# Designing a nanobody against an Entamoeba proteasome subunit

The target was this chain from the Entamoeba proteasome endopeptidase complex: MEFTHNAYQPISLGTTIIGVVYNGGVLLGADGRTSMGSIVVNRCKNKIRMVSDSIGMCTAGTAAHSETIGDYVKHALRMYTAQTGEEPTVLAAATSIKNIIYGNKSFLSSSVVCGGYDPVNGATLYRILQSGAMKQDDICVGGSGSTYIWGYCDAHFKKNMTFEEAKQFIVTAVSLAIYRDGSSGGIIHTVNITAEGVQSEFITGDKVPVPQN

The starting nanobody, numbered sequentially rather than by an antibody scheme, was: QVQLQESGGGLVQAGGSLRLSCAASEHTFSIRTVGWFRQAPGKEREFVAAINGDVDYEYYADSVKGRFTISRDNAKRTQYLQMSSLKPEDTAVYYCAAAEGGTNWRRPETYDYWGQGTQVTVSS

Here is the predicted structure of the unmutated complex.
Amino acid sequence: MEFTHNAYQPISLGTTIIGVVYNGGVLLGADGRTSMGSIVVNRCKNKIRMVSDSIGMCTAGTAAHSETIGDYVKHALRMYTAQTGEEPTVLAAATSIKNIIYGNKSFLSSSVVCGGYDPVNGATLYRILQSGAMKQDDICVGGSGSTYIWGYCDAHFKKNMTFEEAKQFIVTAVSLAIYRDGSSGGIIHTVNITAEGVQSEFITGDKVPVPQN
Amino acid sequence: QVQLQESGGGLVQAGGSLRLSCAASEHTFSIRTVGWFRQAPGKEREFVAAINGDVDYEYYADSVKGRFTISRDNAKRTQYLQMSSLKPEDTAVYYCAAAEGGTNWRRPETYDYWGQGTQVTVSS
């Protein structure tokens, strides 16, 4: 009896999601860990998903919630394109996510960073809170790990970063969150979204220097 | 190493359907992206569809959007290309491909493993 209640309680440790607008596009980042053993799905990949050809989202919450939000949004955007003949904007994707979170907040415990490229607005980025509140910004951070990195982000974020500067910024920020969380052997997932395409990269967090300050 | 084997090609009338399969010879833990390309006589190999497993997304060439569906069954180590509303222009040798890590899914030179190809012929 009591054991079934514990089976429904998710445990989430050290979740950090981040996105930045940079000179060439949007760079999304998340912490994660590699699945060990016979599980086919790498768990760190569940935090960053594409919902259209050029729009991605990072989710801070359970893998089940992330998958559910992602599938619904992909479906909604495909229906939009089928009905209108237009590719979705990042704003349309972020609004779809907002509506799902707001309409389901008793079941969903998630916050989202949504970003990408569209020809209407170029590279843009939104944060959607668990409340459903939505804000556009050039840097968005979420998840339990975000409390450890806001000081770093505030001190080091700058507009018009190059790709390499944005990548180093995100990798350092996520590595700091992984260190503060005590997660050994963590992996950092980055997804770069530009007008030219999408590139995904995994970086081993133990190979990145951790800031002492 | 990983070996890929296509099946399901053949002759079909315009407007018809085919399902291509591609089986991998061993566990594909390191494979992040799977894809399909095609090559018509006298033409370059062109992108058809891909699954980018890193971000859980299916990409399609504009020429096949709405008609083709790529899917993957990791337990069977198999990927599929469901083709419907086939046109004579779809006639080609179809190749499955797989890549480790993050790759540019549209570019054939970024794929690490390739099948031998299966012929699809669409008659008018």

All structures and binding outcomes here came from computation, not experiment.

## CDR3 and the flanks of CDR2

The first step made the mutation N104F in the binder's CDR3, where the asparagine had no stable contact with the target. It was predicted to diminish binding. The new ring lay against target G197, V198 and Q199, and binder W105 reached V198, but the nanobody moved and its E58 lost a salt bridge to target R78. The repositioning may have cost more than the added packing returned, and the starting design remained the baseline.

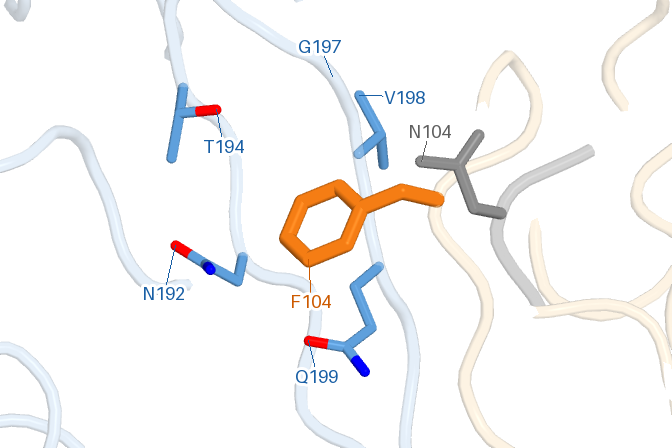
N104F near target G197, V198 and Q199, with the old side chain in gray, the new one in orange and target residues in blue. Only one of the repeated predictions is pictured each time, with dashes for its possible hydrogen bonds; the text follows the consensus of the predictions, so the two can differ.

Step 2 combined R32Q, G53N, E58M and Y59F. Binder R32 had grazed target N42 and F202, G53 had brushed K45, E58 had paired with R78, and Y59 had rested against target D53. Predicted binding diminished sharply, and the complex could not be modelled reliably. Lost polar groups or crowding where the glycine had been might be responsible, but no single mutation could be blamed.

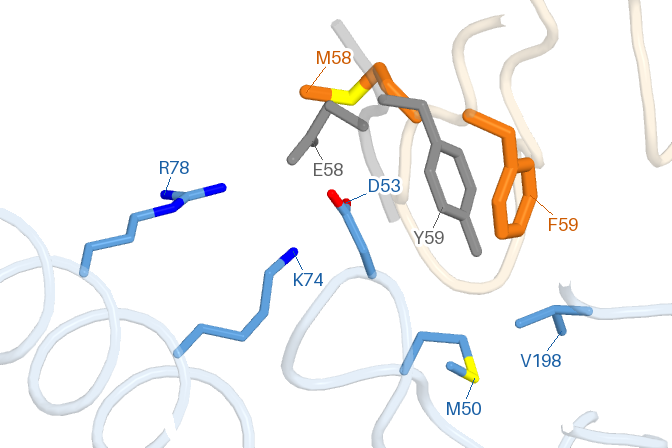
Y59F and E58M with target D53, K74 and R78.

Step 3 tried R107K, at a CDR3 position with no lasting target contact. Predicted binding was essentially unchanged, and the baseline stayed. The lysine found no partner either. The bridge from binder E58 to target R78 disappeared, suggesting that it was dispensable.

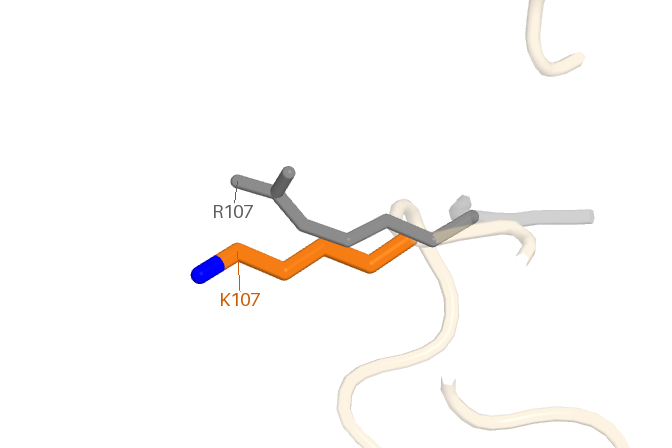
R107K, with no target residue close enough to draw.

In step 4, G102Y replaced a CDR3 glycine that had only skimmed target S200. This was predicted to diminish binding. The tyrosine leaned on target Q199, but its bulk may have hindered the loop's close approach to that strand.

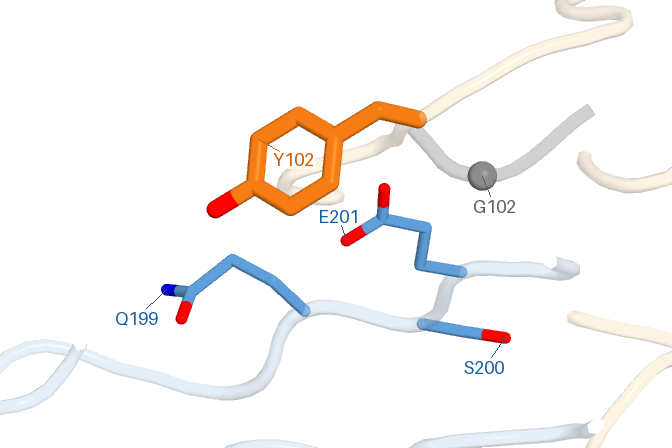
G102Y beside target Q199, S200 and E201.

## CDR2 and its neighbours in CDR1

Step 5 introduced D54V, Y57E, E58D and T103F. Binder D54 had hydrogen-bonded to target S200 and contacted F202. Y57 had lain across target M50 through D53 and K74, hydrogen-bonding to D53, while E58 had bridged to R78 and T103 had grazed V198. Together they were predicted to diminish binding greatly, leaving no dependable placement. Y57E was a plausible culprit, since it exchanged a well-packed ring for a negative charge near target D53, but it was not tested alone.

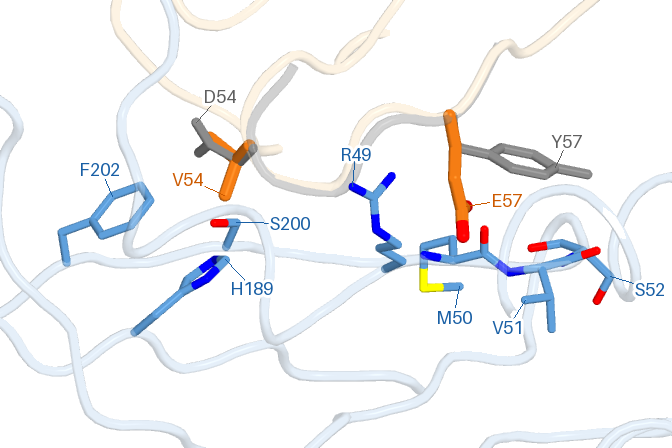
Y57E and D54V laid onto the earlier design's pose, with target M50, V51, S52, S200 and F202.

Next came F29I, D54E, V55A and G102P. Binder F29 had no steady partner, while D54 and G102 had both met target S200. V55 had nestled against target R49, M50 and V191, its backbone hydrogen-bonded to that of M50. Modelled binding was again severely diminished, with no trustworthy complex. Alanine may have underfilled the valine's site, or proline distorted CDR3, though the effects could not be separated.

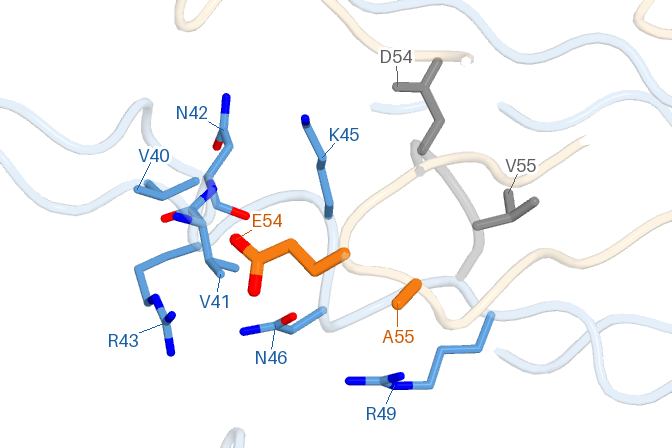
D54E and V55A laid onto the earlier design's pose, near target N42, R43, K45, N46 and R49.

Step 7 made V55I alone, lengthening the side chain beside target M50 and V191 by a methyl group. The prediction was a steep loss of binding, and the nanobody's position became uncertain. Isoleucine is as greasy as valine, so the likely problem was fit: extra bulk could pry apart the backbone pairing with M50.

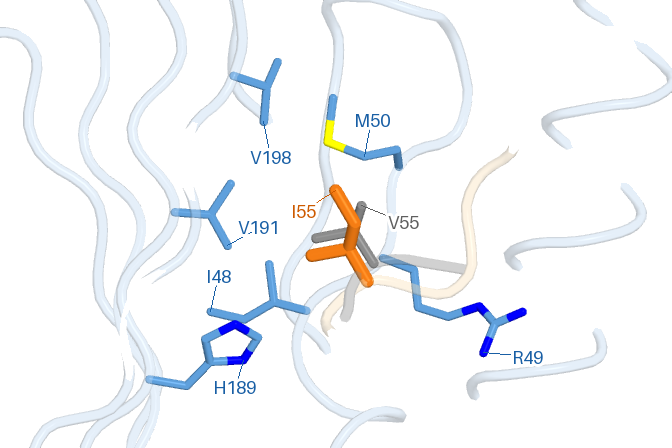
V55I among target I48, R49, M50, H189 and V191.

Step 8, R32D, reversed the charge of the CDR1 residue that lightly touched target N42 and F202. It was predicted to diminish binding drastically, and no convincing complex emerged. Such faint contacts did not explain the effect, although an added acid might have disturbed the binder's already acidic loops.

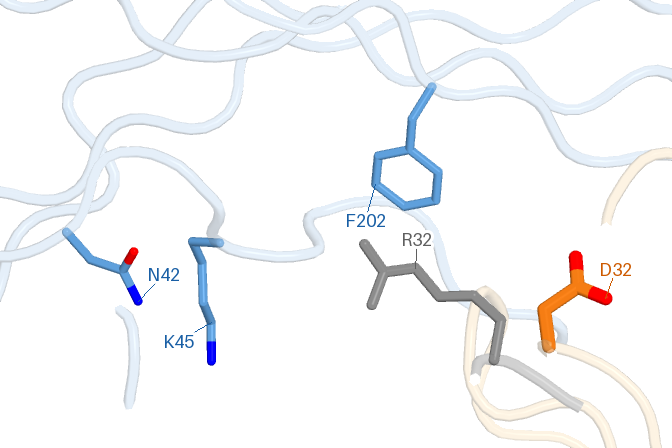
R32D near target N42, K45 and F202.

## The loops between target N46 and S200

Step 9 brought together R32V, T33Q, D56Y and N104F. Binder R32 had been at the rim, and T33 and N104 had no steady contacts. D56 had formed a salt bridge with target R49 and a backbone hydrogen bond to K74, but had also sat near the like-charged target D71. The set was predicted to boost binding and became the baseline.

Binder Y56 kept the K74 bond, lay against target N46 and R49, and hydrogen-bonded to the N46 backbone. F104 covered target E196 through Q199, V32 grazed S200, and Q33 made no steady contact. As the nanobody resettled, its D54 released S200 and its E58 released R78. Binder N52 and the G102 backbone now hydrogen-bonded to S200, with G102 pairing backbone to backbone.

Relief of charge repulsion and closer strand pairing plausibly helped, but no one mutation could take the credit. N104F had been unfavorable alone, so its value may have depended on its companions.

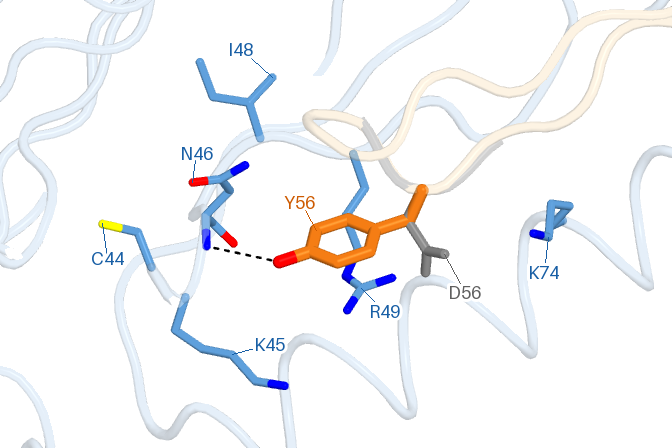
D56Y with target N46, R49 and K74.

Step 10 applied Y57W, F104Y, W105Y and R107Q. In the new baseline, Y57 and W105 both contacted target D53, F104 lay along E196 through Q199, and R107 formed a salt bridge with E196. A large drop in binding was predicted, without a reliable bound arrangement. Aromatic rings differ in size and hydrogen bonding, so the swaps may have spoiled the fit, though the lost charge could also have mattered.

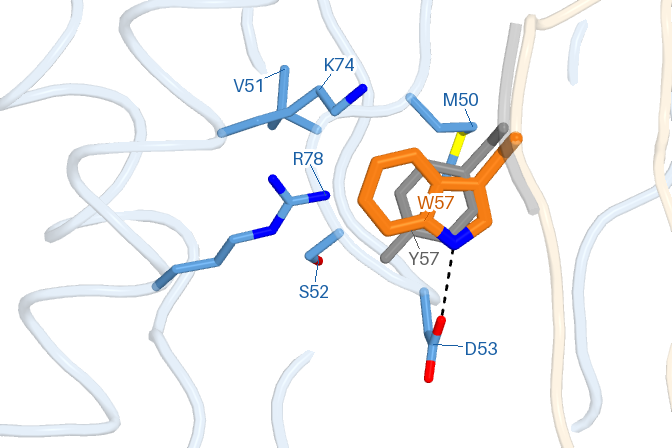
Y57W beside target M50, S52, D53 and K74.

## CDR3 and CDR2 along the target's strands

Step 11 tested G102A, at the glycine whose backbone now bonded to target S200. The mutation was predicted to diminish binding heavily, and the binder had no well-defined position. Glycine can adopt backbone angles and close approaches that other residues cannot, and either might have been needed here.

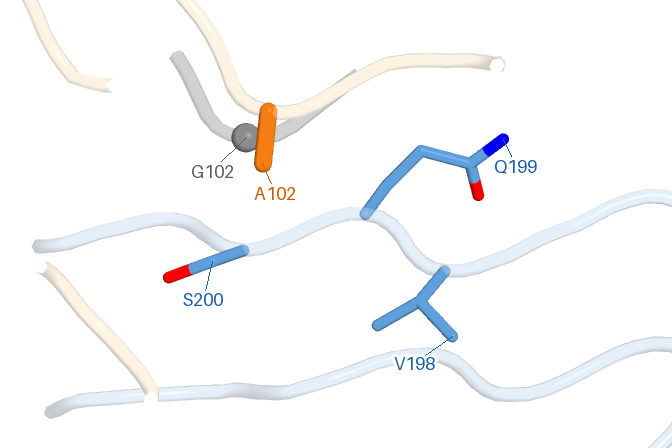
G102A next to target V198, Q199 and S200.

Step 12 returned to R107K, with the arginine now touching and pairing with target E196. This time the mutation was predicted to boost binding, and it was carried forward. Lysine kept the same packing and salt bridge, so the contacts did not explain the gain. The contrast with step 3 suggested that the choice mattered only once this position had a partner.

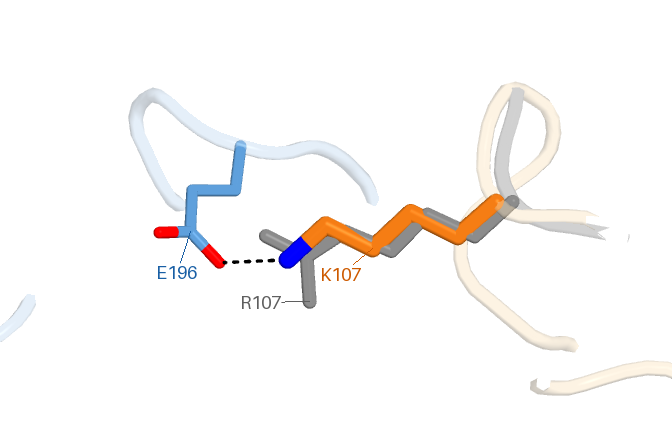
R107K with target E196.

Step 13 changed CDR2 with N52H, V55E, Y56T and Y57K. Binder N52 had bonded to target S200, V55 had sat against M50 and V191, Y56 against N46 and R49, and Y57 against M50, S52, D53 and K74. Predicted binding fell a long way, and no credible complex remained. Placing a charge in the valine's nonpolar site while removing both rings probably dismantled much of the interface.

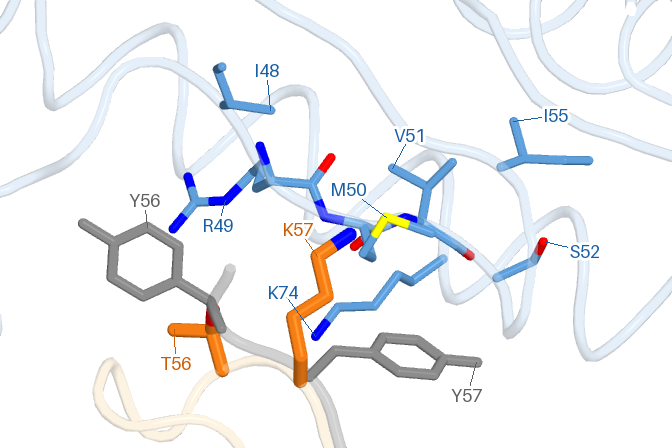
Y57K and Y56T laid onto the earlier design's pose, with target R49, M50, S52 and K74.

In step 14, G102H put a polar ring on the residue paired with target S200. It too was predicted to diminish binding severely, with no secure placement. As with alanine, the side chain probably interfered with the backbone pairing.

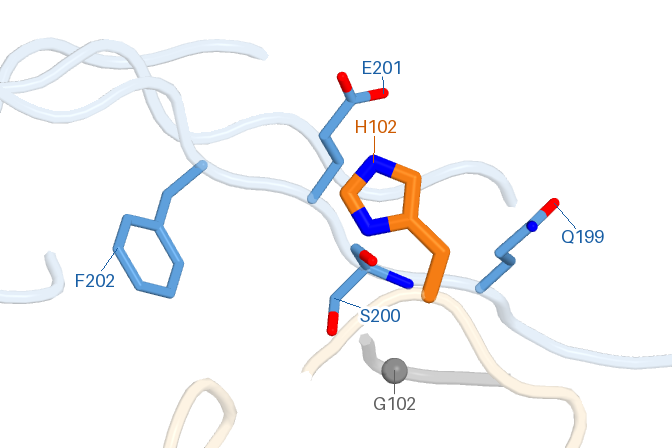
G102H near target Q199, S200, E201 and F202.

Step 15 tried G102I at the same S200-facing glycine. Computed binding was greatly diminished, although a complex could be modelled. The isoleucine contacted target Q199 and E201 but lost the S200 hydrogen bonds. Binder V32, D54 and Y56 picked up target R43, while N52 lost S200, Y59 lost D53 and F104 lost E196. The new contacts apparently could not replace the strand pairing.

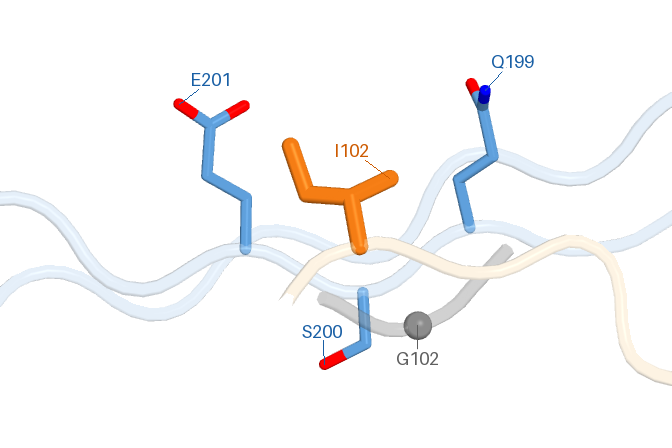
G102I beside target Q199, S200 and E201.

Step 16 made E100R, a charge reversal at a CDR3 position without a steady target contact. It was predicted to boost binding and joined the baseline. The arginine also made no steady contact, though binder Y57 regained packing against target V51. The effect may have been indirect, through loop shape or overall charge.

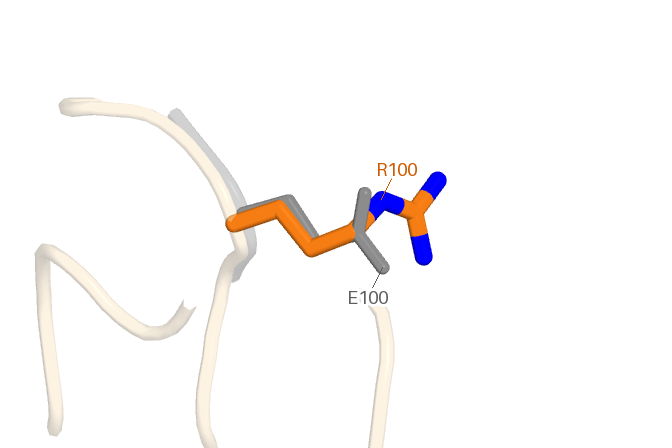
E100R, with no target residue near enough to draw.

## The whole interface

The best design carried R32V, T33Q, D56Y, E100R, N104F and R107K. It was predicted to bind far better than the start, with a confidently modelled interface.

Its sequence was: QVQLQESGGGLVQAGGSLRLSCAASEHTFSIVQVGWFRQAPGKEREFVAAINGDVYYEYYADSVKGRFTISRDNAKRTQYLQMSSLKPEDTAVYYCAAARGGTFWRKPETYDYWGQGTQVTVSS

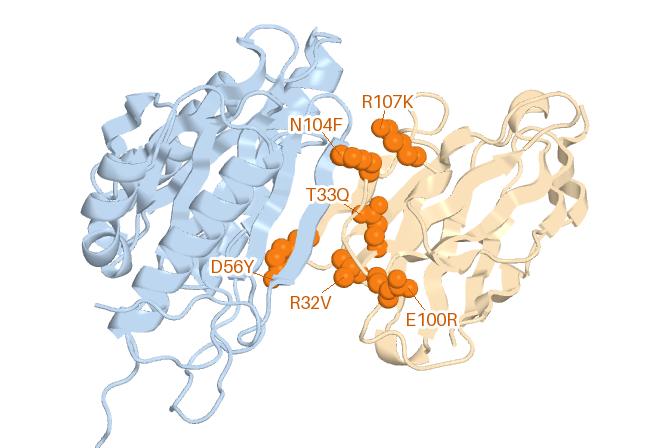
The final complex, with the target in pale blue, the binder in pale orange and side chains that differ from the start as orange spheres.

The predictions favored a binder that paired its backbone with two target strands, through V55 at target M50 and G102 at target S200. Side-chain size appeared critical at both: valine at 55, where even isoleucine was unfavorable, and glycine at 102, where every replacement tried fared worse.

Around these anchors, the favored design placed tyrosines at 56 and 57 against target N46, R49 and M50 through D53, and phenylalanine at 104 along E196 through Q199, although their separate benefits were not established. Binder N52 offered a hydrogen bond to S200, and Y59 and W105 flanked target D53. Positive side chains met the target's acids, with K65 at D53 and K107, preferred over arginine, at E196.

The models also favored arginine over glutamate at binder position 100. They argued against aspartate at 32, extra bulk at either anchor, and wholesale replacement of the aromatic residues.